# Antibody substitutions against a Kribbella AMIN-like domain-containing protein

The target, an AMIN-like domain-containing protein from Kribbella: MSTATLATVRAGRHACFDRIVFDVTSTPTAYSARYVPDVYRAGAGHLVPLRGGAKLELMLGVRAFDDAGHWAFQPPNQDELANVAGYRTLRQISYAGDTEGAAWVGIGLRARLPFRVFTLDGPGSGSRVVVDIAHRW

The starting antibody Fv, numbered sequentially along each chain: VH: EVQLVESGGGLVQPGGSLRLSCAASGFIILFFAIHWVRQAPGKGLEWLGEISLQFGDKDYADSVKGRFTISADTSKNTAYLQMNSLRAEDTAVYYCARIDDRRRGAGLAYWGQGTLVTVSS VL: DIQMTQSPSSLSASVGDRVTITCRASQDIKDFLAWYQQKPGKAPKLLIYSADELQSGVPSRFSGSGSGTDFTLTISSLQPEDFATYYCQQGYKVPWTFGQGTKVEIK

Here is the predicted structure of the unmutated complex.
Amino acid sequence: MSTATLATVRAGRHACFDRIVFDVTSTPTAYSARYVPDVYRAGAGHLVPLRGGAKLELMLGVRAFDDAGHWAFQPPNQDELANVAGYRTLRQISYAGDTEGAAWVGIGLRARLPFRVFTLDGPGSGSRVVVDIAHRW
Amino acid sequence: EVQLVESGGGLVQPGGSLRLSCAASGFIILFFAIHWVRQAPGKGLEWLGEISLQFGDKDYADSVKGRFTISADTSKNTAYLQMNSLRAEDTAVYYCARIDDRRRGAGLAYWGQGTLVTVSS
Amino acid sequence: DIQMTQSPSSLSASVGDRVTITCRASQDIKDFLAWYQQKPGKAPKLLIYSADELQSGVPSRFSGSGSGTDFTLTISSLQPEDFATYYCQQGYKVPWTFGQGTKVEIK
């Protein structure tokens, strides 16, 4: 069972890629990402609308809720986890729900471009899950 | 084992109110939408609404909107259907249900046994 | 709202028969279609989800096909326990809606 929780989501532009950073309170138990035709809300099955020509589904082995069922991760807008207006590749980052130890995120992209996912230690006892999506093939 | 158990059905007069419970076990209702479906005697199935706690969604069929309210209590792992201004045509067996895991929209895999509500003078 | 229309409303068949039930949506629902079996006094039982995926524990004689607006449930060789009412249901848009049902009776 994961004890890591999702704290914040940030995005940044770089010369060759767009970057998303997921700040987590400790090391996530796992993570994965894949291109999908559509992203659906966990446990409910409804479509998560995403802008762009391609959609990346991200799973983080973290929680968005605490053990009492209260939100631990409180973004001001669940459908826009970071402002990506004007980005070359990123179009939207949306929360897609939690499934008992896994948080799901939908990422709308300009096109089906190469990506990488990795972790970094810090700050402090936390960690960061980083998603880079290339500007071109 | 995933289980859903409805309770609270009974006889009620037109204009009255009744609250149904859907007790869940084998899963945590925070993570799954709970649906309510009814079936009038000799009739087909009618979807009434859903609640998804993690998304803050409540949806209702037009036939019950404004009269019925779906809620849930995570501490009791129970969903509720509050029925107000009941009419004879609300007489039915009421079921609660949920989908299997993270599947796409259709496919209510788990159902309770149903609880009968009779609206009659 | 998306209307779901089943055909036929009822049918009579013998054990061993191949049975086909159709379901038509009033608009494109992609593959967001489920099929249920219901026997008197019992809750519905999910047979098929995502139009053509067999639910765990359901016999392989049941199959589903279709996408968009036209869908079919097939029972390849009807068994005595298959005499029941069958419902289709769309889960593409709220409100979720069921077909009116198809009663399968012994001939």

All structures, and all verdicts on whether binding strengthens, weakens or holds, are computed rather than measured.

## Heavy A to V at position 33, F to L at 55 and R to K at 103

This variant, which alters each heavy-chain CDR, underperforms the starting design in silico. Heavy F55 lies against target R41, A96 and G97, whereas the smaller leucine reaches only R41. Heavy V33 keeps the backbone hydrogen bond to target G43, and heavy K103 merely grazes target G45. Elsewhere, heavy I28 leaves target E100, and heavy Q54 loses its bond to target A42. Losing the aromatic ring is a plausible cause, though not an isolated one.

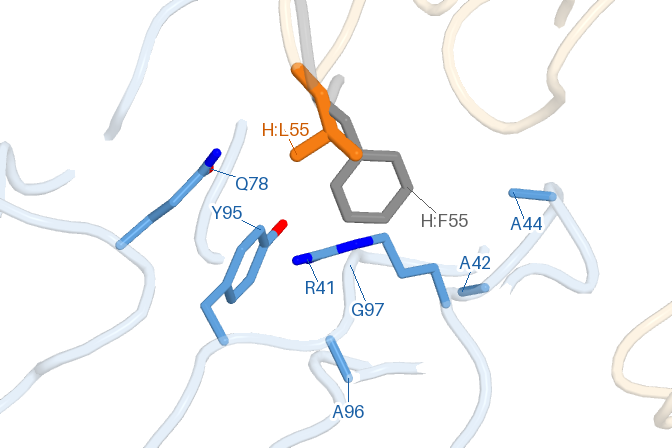
Heavy F to L at position 55 near target R41, A96 and G97, with the old side chain gray, the new orange and the target blue. Here and below, any dashes link polar atoms that lie close in one sampled model; the text follows the consensus of the predictions, so the two can differ.

## Heavy L to W at position 30, Q to Y at 54 and G to N at 105

These three enlargements are computed to be strongly unfavorable. In the starting design, heavy L30 touches target G69, heavy Q54 hydrogen-bonds to the backbone of target A42 and D98, and heavy G105 brushes target G45. The variant cannot be placed reliably on the target, so crowding is only a possible explanation.

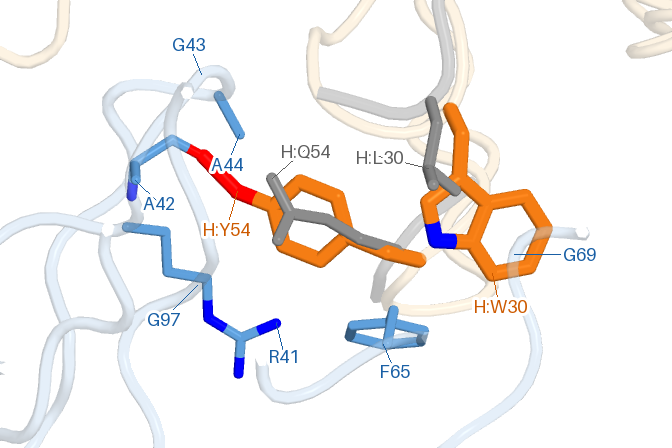
Heavy Q to Y at position 54 and L to W at 30, with target A42, F65, G69 and G97.

## Heavy F to R at position 27 and A to W at 33

This CDR-H1 pair underperforms the starting design in silico. Heavy R27 turns a marginal contact with target E100 into a salt bridge, but heavy I28 and F31 lose hold of that glutamate. Heavy W33 reaches target H46 while forfeiting alanine's backbone hydrogen bond to target G43. The bulky indole may keep the two backbones apart.

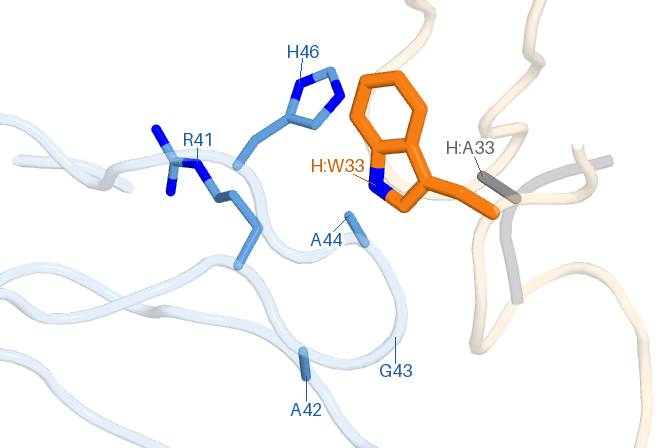
Heavy A to W at position 33, with target G43, A44 and H46.

## Heavy L to F at position 30 and F to I at 32

With these CDR-H1 substitutions, the variant outperforms the starting design in silico and becomes the incumbent. Heavy F30 retains leucine's contact with target G69 and adds target F65, which heavy Q54 relinquishes. Heavy I32 has less contact with target G43 than phenylalanine does. The new aromatic pairing may explain the gain, but neither substitution is tested alone.

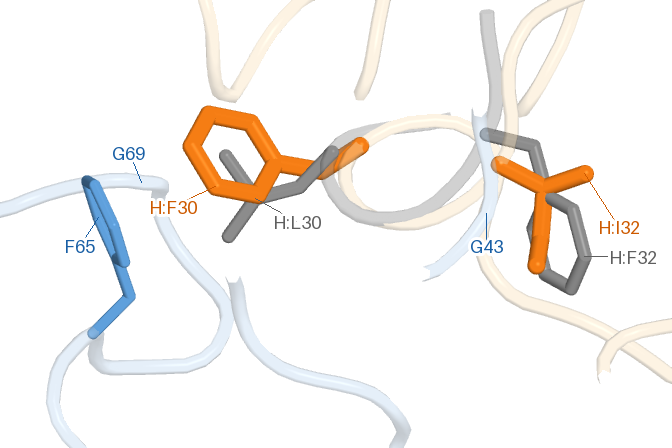
Heavy L to F at position 30 and F to I at 32, with target G43, F65 and G69.

## Heavy F to I at position 30 and F to D at 55

Replacing both phenylalanines is computed to be unfavorable. Heavy I30 meets target A68 and G69 but misses target F65. Heavy D55 gives up target A96 and G97 and forms a salt bridge with target R41, while heavy D57 loses its own. The variant thus appears to shed aromatic packing merely to relocate a charge pair.

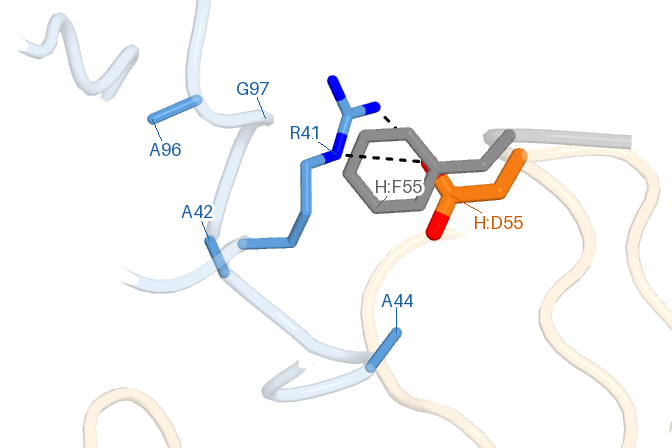
Heavy F to D at position 55, with target R41, A96 and G97.

## Heavy R to S at position 103

Serine at this CDR-H3 site is computed to be neutral, and the incumbent stays. Neither side chain contacts the target consistently, which may be why removing the charge matters little.

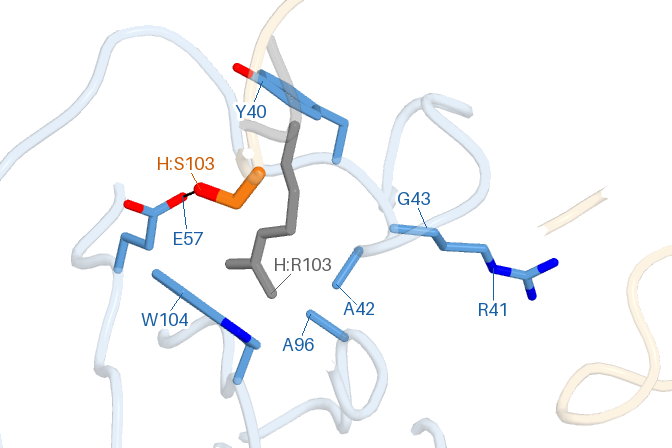
Heavy R to S at position 103, with target A42, E57 and W104.

## Light F to L at position 32

The CDR-L1 leucine variant roughly matches the incumbent in silico and is not retained. Both residues rest against target Y40, suggesting that an aliphatic group serves this contact as well as a ring.

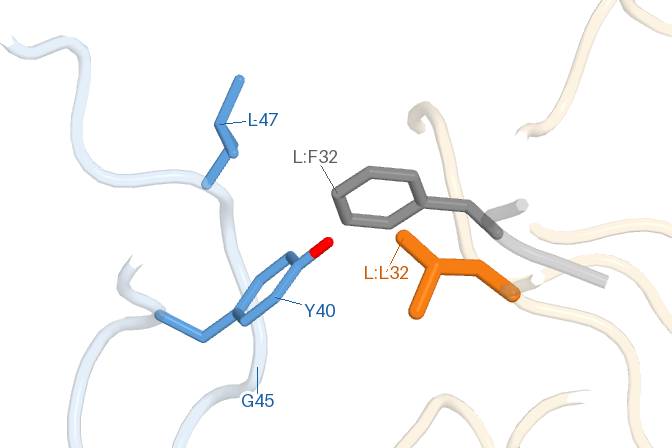
Light F to L at position 32, with target Y40, G45 and L47.

## Heavy I to N at position 28

This polar replacement in CDR-H1 makes no clear computed difference, so isoleucine remains. Heavy I28 touches target E100 and hydrogen-bonds to it through its own backbone, whereas asparagine only skims it. That interaction seems dispensable here.

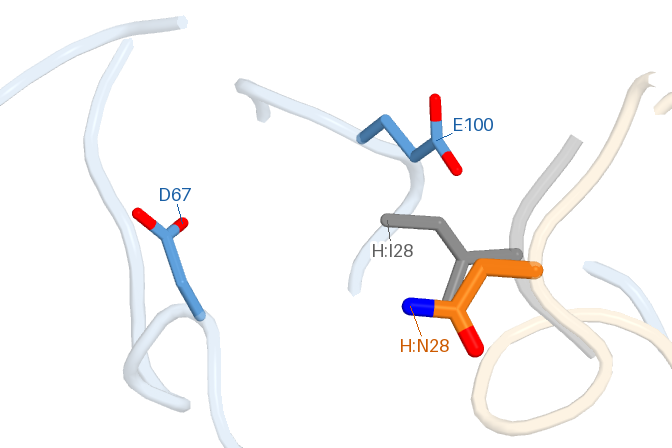
Heavy I to N at position 28, with target D67 and E100.

## Heavy F to D at position 31, I to E at 32 and E to L at 50

This combination underperforms the incumbent by a wide margin in silico, leaving no dependable model of the complex. Heavy F31 lies against target D98 and E100, so acids at heavy positions 31 and 32 may be repelled. Leucine also cannot make the hydrogen bond between heavy E50 and target H46. Either effect could contribute.

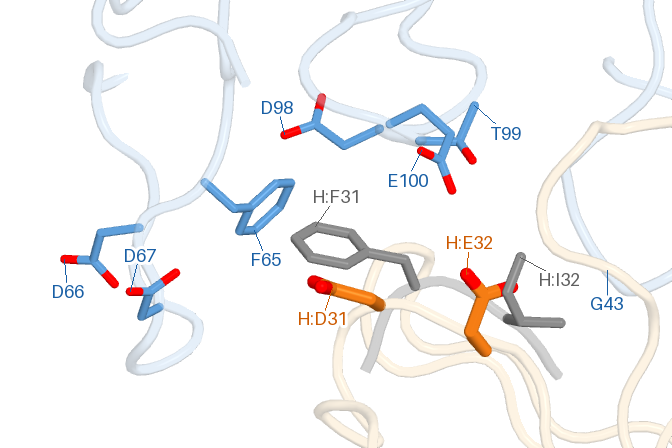
Heavy F to D at position 31 and I to E at 32, with target G43, D98 and E100.

## Heavy F to H at position 31, E to S at 50 and R to W at 104

Together, these substitutions are computed to be highly unfavorable. They replace the partners of target D98 and E100 (heavy F31), target H46 (heavy E50) and target Y40 (heavy R104), and the resulting arrangement is too uncertain to interpret. Removing heavy E50 is shared with the previous variant, but so is altering heavy F31, and the cause remains unresolved.

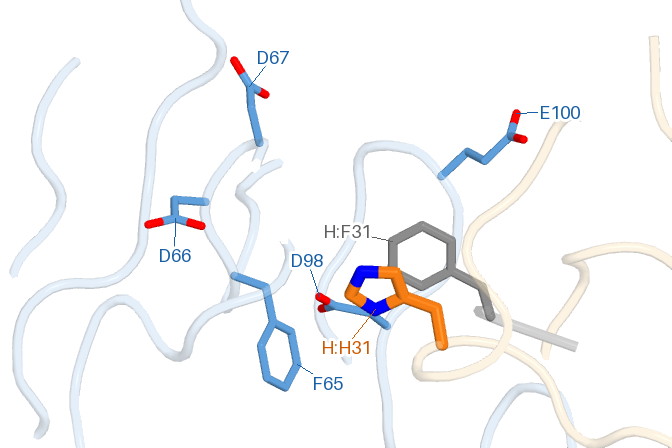
Heavy F to H at position 31, with target F65, D98 and E100.

## Heavy S to D at position 52

Aspartate in CDR-H2 performs on a par with the incumbent in silico and is not adopted. Serine scarcely reaches target A44, while heavy D52 forms a salt bridge with target R41. That arginine already pairs with heavy D57 in the incumbent, so another acid may add little.

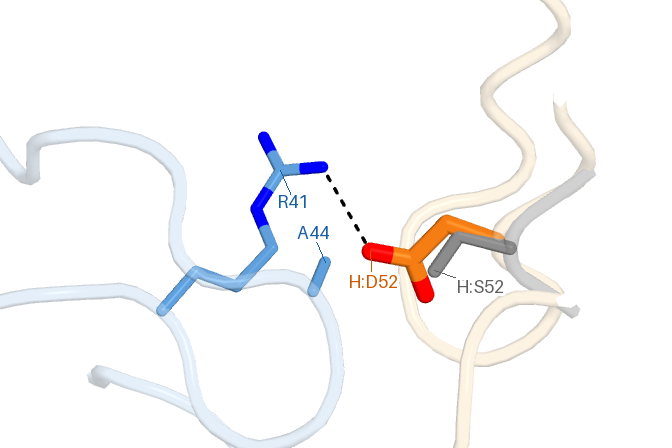
Heavy S to D at position 52, with target R41 and A44.

## Heavy F to A at position 31, I to Y at 32 and R to K at 103

This variant greatly outperforms the incumbent in silico, and all three substitutions carry forward. Heavy A31 contacts target F65, replacing a ring held against the acidic target D98 and E100. Heavy Y32 settles against target G43 and T99, where isoleucine has only a glancing contact with G43. Heavy F30 and Q54 both gain target W71, and Q54 regains target F65.

A small residue followed by a large aromatic may let CDR-H1 sit more snugly. Heavy K103 has no persistent contact, although its contribution cannot be separated. The bond from heavy Q54 to target A42 disappears here too, so it seems inessential.

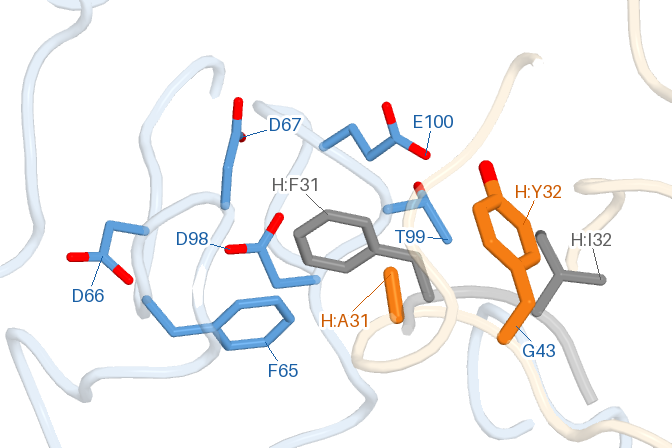
Heavy F to A at position 31 and I to Y at 32, with target G43, F65, D98, T99 and E100.

## Heavy G to S at position 107

Serine at this CDR-H3 position is computed to be favorable and joins the incumbent. Neither residue engages the target steadily. Elsewhere, light K30 gains a salt bridge with target D38, while heavy Y32, A33 and E50 lose packing against target G43, A44 and H46, respectively. These shifts do not clearly explain the gain, and serine may act indirectly by restricting the loop's flexibility.

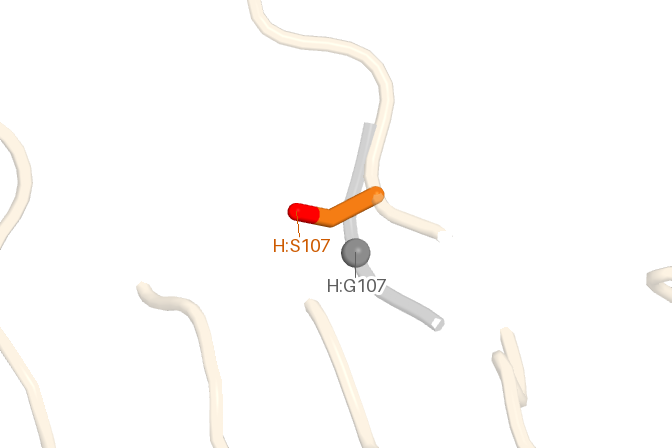
Heavy G to S at position 107, with no target residue close enough to draw.

## Heavy F to Y at position 55

Adding a hydroxyl to this CDR-H2 ring is computed to be neutral, and phenylalanine stays. Both rings contact target R41, A44, Y95, A96 and G97, and tyrosine adds hydrogen bonds to the backbone of target A42, A96 and G97. Those bonds may only repay the cost of stripping water from the hydroxyl.

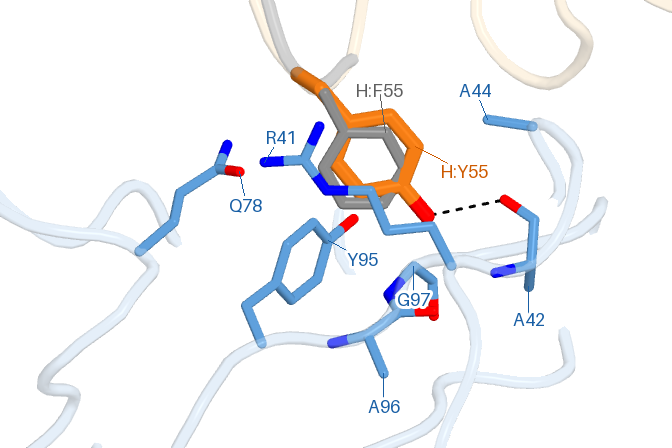
Heavy F to Y at position 55, with target R41, A42, Y95, A96 and G97.

## Heavy K to R at position 103

Restoring arginine leaves the variant about level with the incumbent in silico, so lysine is kept. Heavy K103 now lies against target A42 and W104, near the positive target R34. Arginine preserves these contacts and adds a salt bridge with target E57, whose benefit may be limited by solvent or the neighboring like charge.

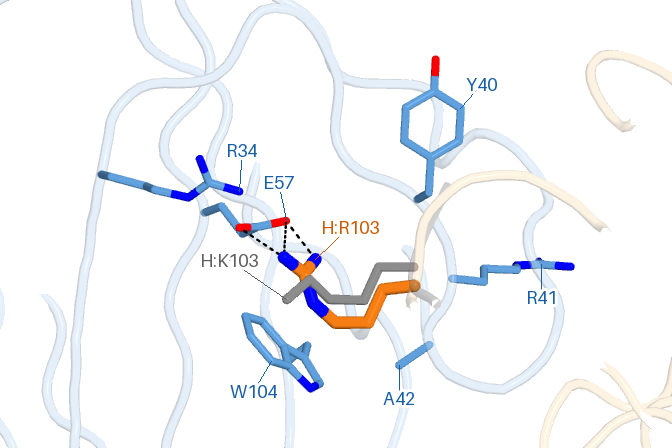
Heavy K to R at position 103, with target R34, A42, E57 and W104.

## The final design and the target's preferences

The best design carries five heavy-chain substitutions: L to F at position 30, F to A at 31, F to Y at 32, R to K at 103 and G to S at 107. It far outperforms the starting design in silico, and its interface is predicted with confidence.

Final sequence: VH: EVQLVESGGGLVQPGGSLRLSCAASGFIIFAYAIHWVRQAPGKGLEWLGEISLQFGDKDYADSVKGRFTISADTSKNTAYLQMNSLRAEDTAVYYCARIDDRKRGASLAYWGQGTLVTVSS VL: DIQMTQSPSSLSASVGDRVTITCRASQDIKDFLAWYQQKPGKAPKLLIYSADELQSGVPSRFSGSGSGTDFTLTISSLQPEDFATYYCQQGYKVPWTFGQGTKVEIK

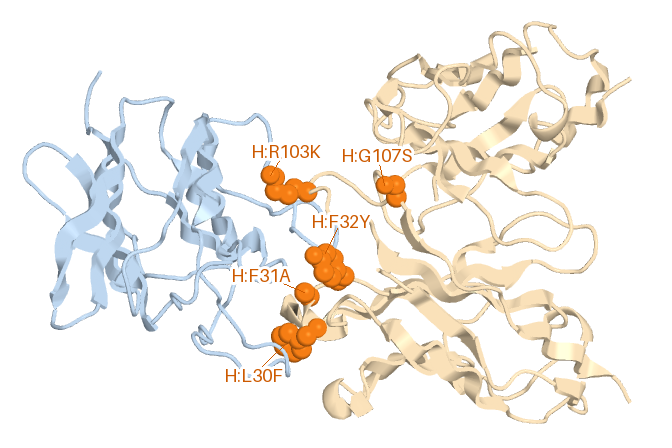
The final complex, with the target pale blue, the binder pale orange and side chains that differ from the start as orange spheres.

The predictions favor a CDR-H1 with an aromatic at heavy 30 against target F65 and W71, a small residue at heavy 31, and tyrosine at heavy 32 against target T99 and E100, although these preferences come from combined substitutions. They also favor a ring, F or Y, at heavy 55 against target R41 and the Y95 to G97 strand, and serine over glycine at heavy 107.

The modelled interface holds the target's D38 to H46 loop through backbone hydrogen bonds from heavy A33 and G105, salt bridges from heavy D57 and light K30, and a hydrogen bond from heavy E50. Heavy Q54 supplies polar links to target Q78, Y95 and D98. Heavy positions 28, 52 and 103 and light position 32 tolerate the single substitutions tried.

With the caution due to grouped changes, the predictions discourage acids at heavy 31 and 32, tryptophan at heavy 33, loss of the ring at heavy 55, and replacement of heavy E50 or Q54. Overall, they appear to reward close fit more than extra salt bridges or hydrogen bonds.